# Side-chain replacements in a minibinder against a DUF6285 protein

The target was a bacterial protein containing a DUF6285 domain. Its binding site was mostly helical, with positively charged side chains lying beside a hydrophobic strip.

Target sequence: MPEPHARPATGPHDIPSAPELVAAVRTFLERDVVPAAEGRVRFHARVAANVLSMVERELRHGGPDAEAHAVRLAALGAADDADLARAIREGRLNDGDPELVRLLRESVRDKLRVANPAYLGES

Starting binder, 65 residues: MSEKITKEEALAILSIFFPNIPPDEDASVEDYKEALEIAKMVAEHGDSEAAEFFEAAIKRLEAAQ

Folding the sequences together gives this model.
Amino acid sequence: MPEPHARPATGPHDIPSAPELVAAVRTFLERDVVPAAEGRVRFHARVAANVLSMVERELRHGGPDAEAHAVRLAALGAADDADLARAIREGRLNDGDPELVRLLRESVRDKLRVANPAYLGES
Amino acid sequence: MSEKITKEEALAILSIFFPNIPPDEDASVEDYKEALEIAKMVAEHGDSEAAEFFEAAIKRLEAAQ
Repeated sequence: MPEPHARPATGPHDIPSAPELVAAVRTFLERDVVPAAEGRVRFHARVAANVLSMVERELRHGGPDAEAHAVRLAALGAADDADLARAIREGRLNDGDPELVRLLRESVRDKLRVANPAYLGES
Repeated sequence: MSEKITKEEALAILSIFFPNIPPDEDASVEDYKEALEIAKMVAEHGDSEAAEFFEAAIKRLEAAQ
């Protein structure tokens, strides 16, 4: 039995991955439940679909984004977010350094792609 | 200084995490409050300071009732 989190999506007949299963439920909410519902049920069906979209993006992008962030931290000489924050507080890194700002903006963009892609214009 | 917000302002705050919720005239204040509580839970997972922002929005929405 393949490892569920290590297996890439491969063919149309493979066992659905976690993000594919979540997308199926989200699609049902968006295409069937929301149009057929009213009032409270309709509102909360939309909220639920938004939550599932966030879970989908986390399942698809969480690992690669964490790896990319770790590489950026290493380029700045920091072991993790806490070490980076400490380095800035202690003056070992300049928070106005253009390279530091550029790398952190890339990590912020990765986080926004998962949490709120509309902010990036990437619907 | 007002400690209240409208449903429209609550929706704008919700859009931080839930951008695909259109305005809904039939939604109640309680519906927006419940959605903001979910957004607060999401924020608590990643950043507790953001959770306080959503908690403040919930309180302002309750005060507007």

Target residues R40, R42 and R46 supplied the charge, F43, V47, V51 and M54 formed the strip, and H44 and N50 offered hydrogen bonds. The binder faced them with two helices and the connecting loop.

Nothing was measured in a lab: every structure and effect came from computational prediction. Each candidate carried two replacements in the binder and was compared with the reference, the best design up to that point.

## P22Y/D31I

In the binder's loop, P22 rested against target R46. On its second helix, D31 touched target F43, formed a salt bridge with R40 and hydrogen-bonded to H44. The candidate was predicted to diminish binding and was set aside. Its placement was uncertain, but isoleucine presumably forfeited the aspartate's polar bonds.

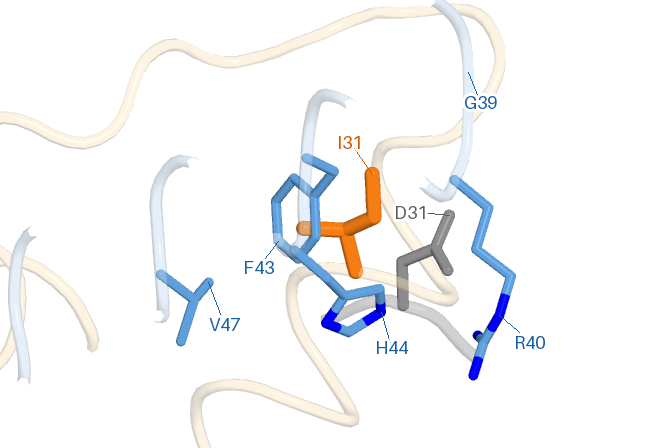
D31I laid onto the reference pose, with the old side chain gray, the new one orange, and target G39, R40, F43, H44 and V47 blue. These views use one predicted model apiece and draw its polar contacts as dashes; some don't hold up in repeat predictions, and the text doesn't count them.

## I21P/D31E

Binder I21 lay against target R46 and V47, while D31 paired with target R40. Predicted binding diminished, and no reliable complex emerged. Glutamate kept the charge, so its extra length or proline's restriction of the loop may have been responsible.

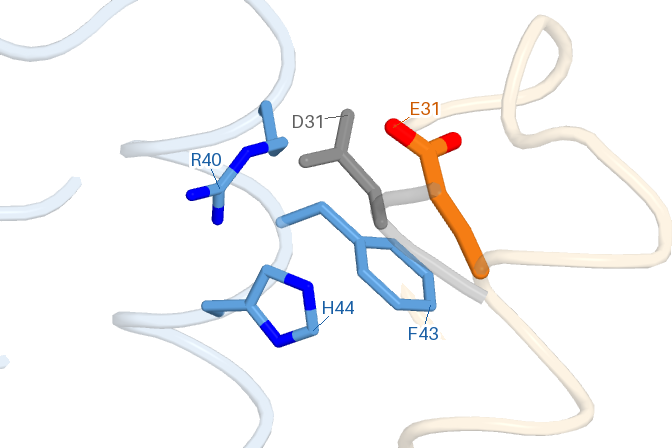
D31E beside target R40, F43 and H44.

## N20T/D31E

The backbone of binder N20 hydrogen-bonded to target N50, and D31 linked target R40 and H44. This pair, too, was expected to diminish binding. The new contacts were unclear; a branched threonine might have strained the loop, or the longer acid might have fitted poorly.

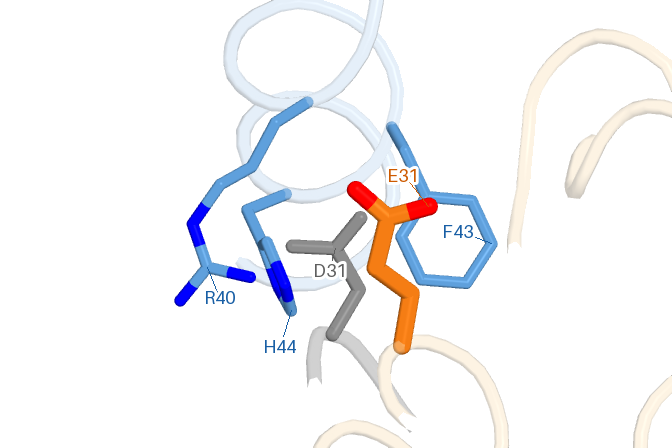
D31E with target R40, F43 and H44 around it.

## F18T/D24E

Within the binder's loop, F18 contacted target N50 and V51, and D24 made salt bridges with target R42 and R46. The replacements diminished computed binding and left the arrangement unresolved. Losing the ring's broad nonpolar surface was one plausible cause.

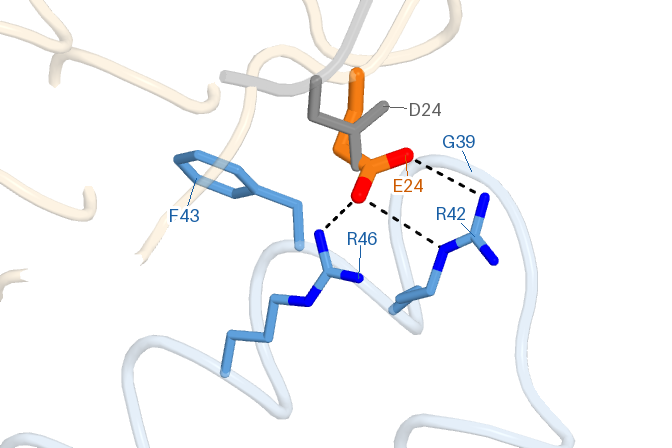
D24E near target G39, R42, F43 and R46.

## N20Y/I21A

Binder N20 bonded to target N50, while its neighbor I21 covered target R46 and V47. Changing both was predicted to diminish binding. No dependable geometry resulted, though tyrosine could have crowded the loop while alanine removed hydrophobic contact.

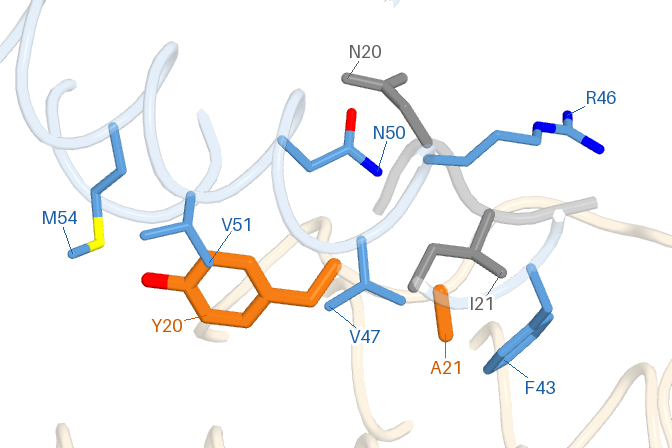
N20Y/I21A facing target F43, R46, V47, N50, V51 and M54.

## I21T/Y32V

Binder I21 met target R46 and V47, and Y32, on the second helix, leaned on target F43. Modelled binding diminished, with the binder's position in doubt. Polar threonine may have suited the nonpolar contact poorly, but the two effects could not be separated.

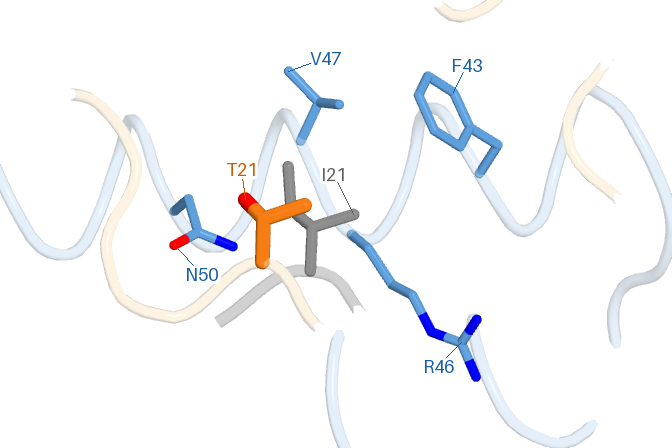
I21T overlaid on the reference pose near target F43, R46, V47 and N50.

## D26N/A35G

Binder D26 formed a salt bridge from the loop to target R42, and A35 touched target F43 from the second helix. The prediction was diminished binding, without a trustworthy structure. Neutralizing the aspartate could have reduced attraction to this arginine-rich patch.

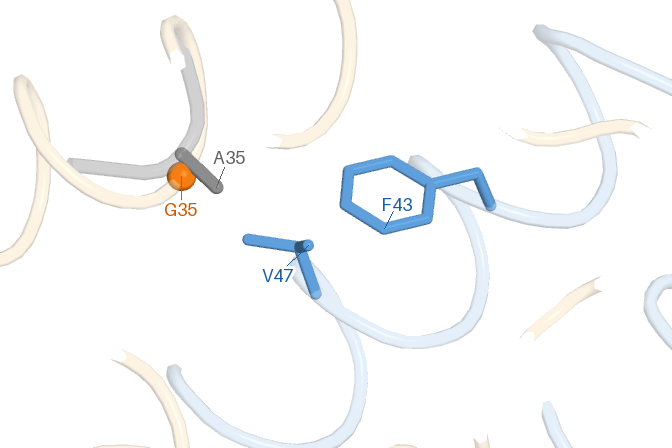
A35G superimposed on the reference pose beside target F43 and V47.

## D24W/D31Y

Binder D24 paired with target R42 and R46, and D31 with target R40. Aromatic rings in their place were predicted to diminish binding, so the starting design remained the reference. New contacts could not be assigned, but removing both charges probably cost the salt bridges.

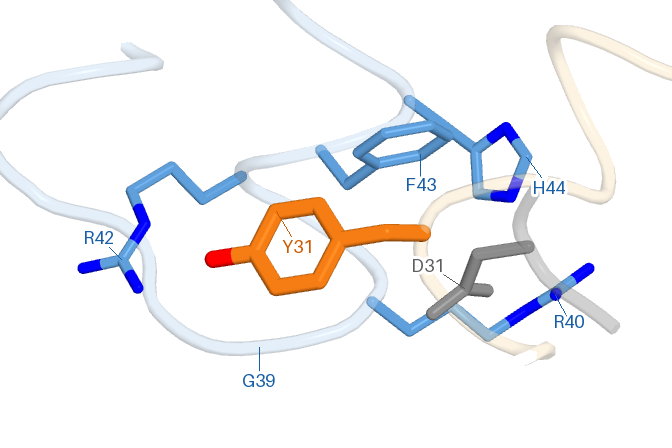
D31Y laid onto the reference pose among target G39, R40, R42, F43 and H44.

## Y32V/G46N

On the binder's second helix, Y32 contacted target F43, whereas G46 had no consistent partner. This candidate was predicted to boost binding and became the reference, carrying both replacements forward.

V32 only grazed target F43, and N46 made no stable contact. Elsewhere, binder L11 gained contact with target F43 and binder F18 with target V47, while the backbone bond of binder N20 moved from target N50 to R46. Binder I16 and F17 lost their respective contacts with target N116 and A115. The benefit may therefore have come from a resettled interface, although neither replacement could be credited alone.

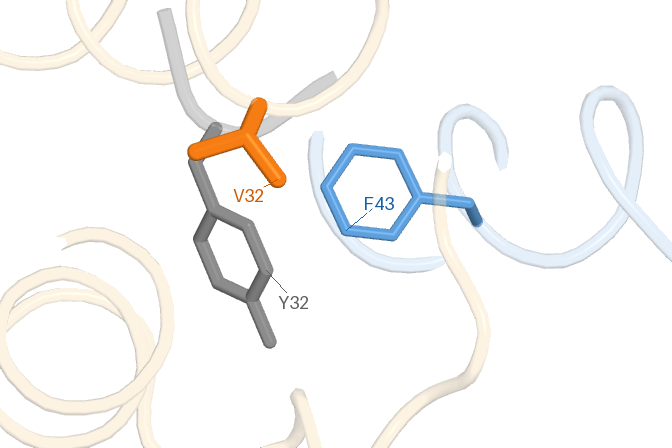
Y32V next to target F43.

## N20Y/A27W

Binder N20 now hydrogen-bonded to target R46 and N50, and A27, also in the loop, sat against target F43. Predicted binding diminished sharply. The complex was too uncertain to interpret, but large rings plausibly overfilled these close-fitting positions.

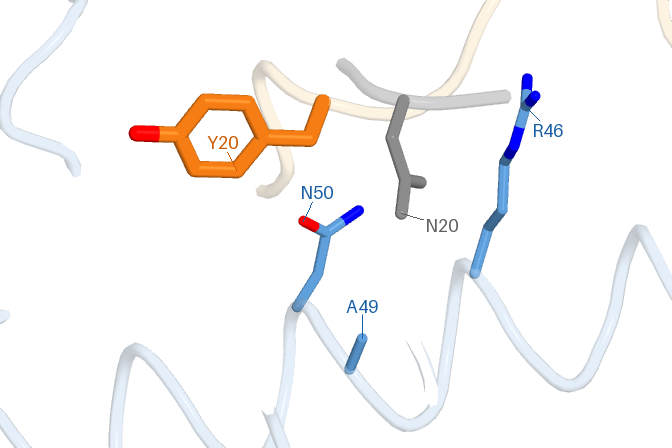
N20Y beside target R46, A49 and N50.

## L11S/D31N

From the binder's first helix, L11 reached target F43, while D31 engaged target R40, F43 and H44. The pair was expected to diminish binding greatly and gave no reliable placement. Serine offered less hydrophobic surface, and asparagine lacked the charge for a salt bridge; either loss could have mattered.

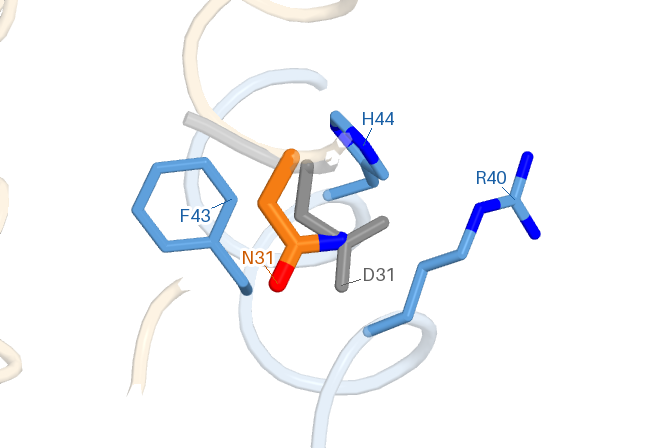
D31N near target R40, F43 and H44.

## L14A/E34M

Binder L14 brushed target F43, and E34, on the second helix, formed a salt bridge with target R40 and a hydrogen bond with H44. Computed binding was much diminished. Although the geometry was unresolved, methionine presumably gave up those polar bonds, and alanine may have loosened packing around the first helix.

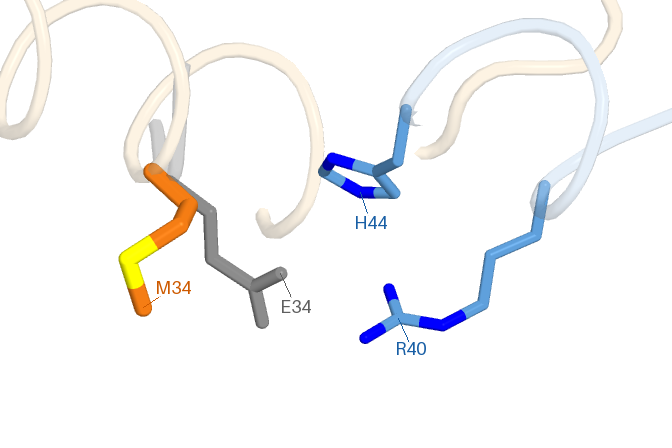
E34M overlaid on the reference pose with target R40 and H44.

## F18Y/V32K

Binder F18 nestled among target V47, N50, V51 and M54, while V32 lay at the edge of target F43. The replacements were predicted to diminish binding severely, leaving no credible arrangement. Burying a hydroxyl may have been costly, as may bringing lysine toward a positive surface.

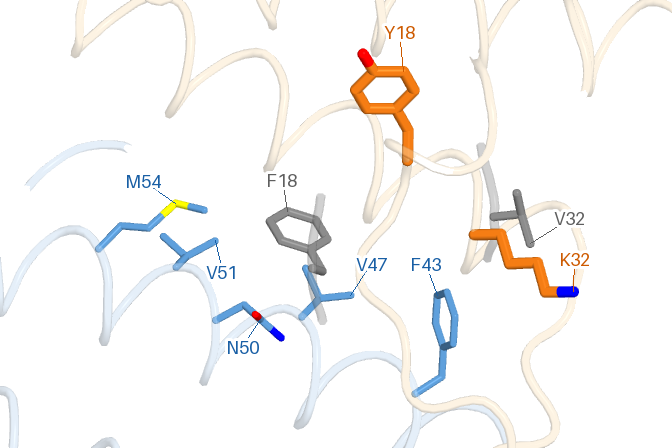
F18Y/V32K laid onto the reference pose against target F43, V47, N50, V51 and M54.

## I16D/A35G

Binder I16, on the first helix, had no persistent target contact, and A35 rested on target F43. Together the replacements were predicted to boost binding greatly, and both were kept in the new reference.

D16 lightly touched target A118, and G35 skimmed target F43, H44 and V47. Binder L14, F17 and H45 gained packing against target F43, N116 and M54, respectively, while binder F18 lost its packing with target V51, and D31 with target H44. Removing a methyl group may have let the helices settle differently. However, A35G had also appeared with D26N, where predicted binding diminished, so glycine was not demonstrably helpful by itself.

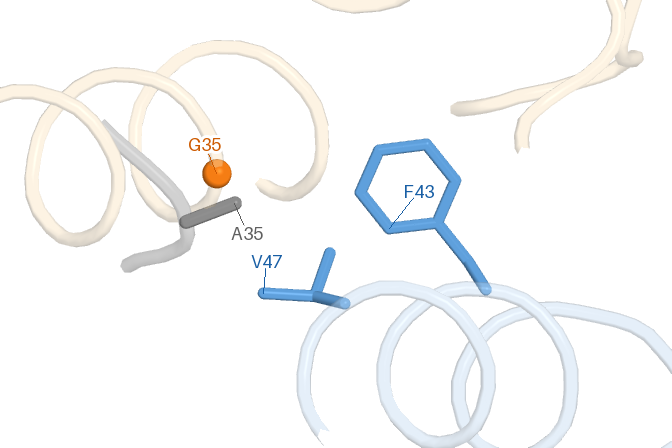
A35G facing target F43 and V47.

## D16G/N20Q

Binder D16 made only glancing contact with target A118, whereas N20 bonded to target R46 and N50. Modelled binding diminished steeply, and the candidate was dropped.

G16 had no lasting partner. Q20 hydrogen-bonded to target E30 and N50 but no longer to R46, and binder F18 and I21 gained contact with target V51 and V47, respectively. The longer amide may have traded away better bonds, or glycine may have destabilized the first helix.

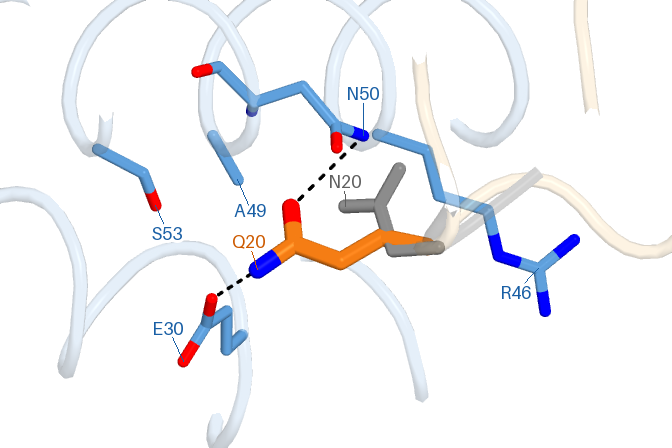
N20Q among target E30, R46, A49, N50 and S53.

## F18T/A27I

Binder F18 pressed against target V47 and N50, and A27 against target F43. This pair was predicted to diminish binding substantially, so the reference stood.

T18 retained only the N50 contact, and I27 still met F43. Binder F17 lost contact with target N116, and N20 lost both its packing against target R46 and its bond to that residue's backbone. Shrinking one side chain while enlarging another probably shifted the loop.

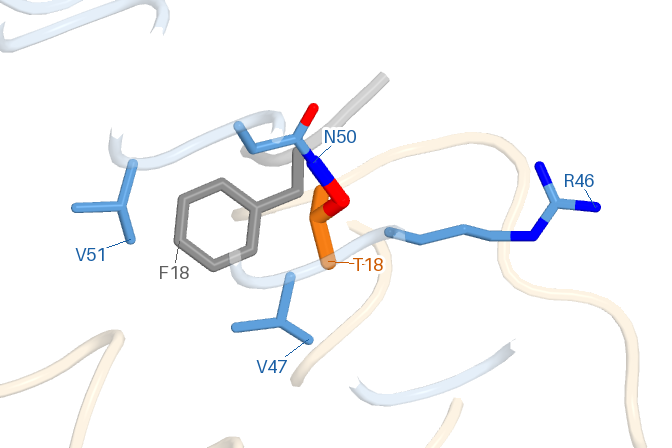
F18T beside target R46, V47, N50 and V51.

## The design with I16D/Y32V/A35G/G46N

The best design overall combined these four replacements and was predicted to bind far better than the start, in a confidently modelled complex.

Final sequence: MSEKITKEEALAILSDFFPNIPPDEDASVEDVKEGLEIAKMVAEHNDSEAAEFFEAAIKRLEAAQ

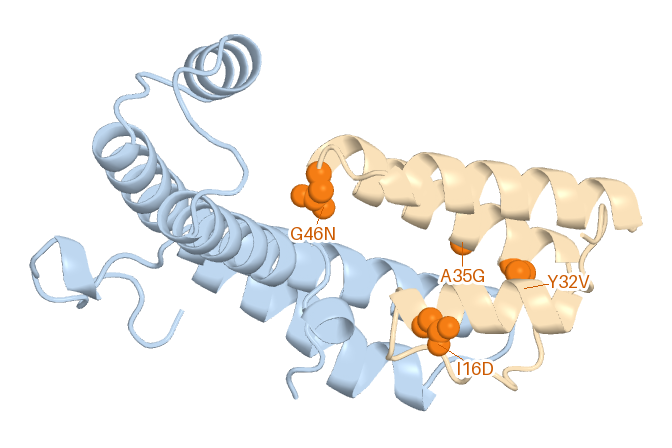
The whole final complex, with the target pale blue, the binder pale orange and side chains that differ from the start as orange spheres.

## What this target wanted from a binder

The predictions favored acidic side chains opposite the target's arginines. Binder D31 and E34 engaged target R40 and H44, and in the final complex binder E25 paired with target R42 and R46. In the loop, they favored phenylalanine at 18 against target V47 and N50, asparagine at 20 for bonds to R46 and N50, and compact P22 and A27 against R46 and F43, respectively.

The binder's helices completed the interface: L14 met target F43, I38 met V47, V42 met V51 and M54, and H45 met M54 and E58. Binder F17 and N46 reached target N116 and A115.

The predictions argued against removing interface acids, putting bulky residues in the loop, or altering binder F18, N20, I21 or D31, even conservatively. Because replacements came in pairs, these remained inferences. The favored designs kept the loop and its neighboring acids intact and varied helix positions that had little target contact or bordered target F43.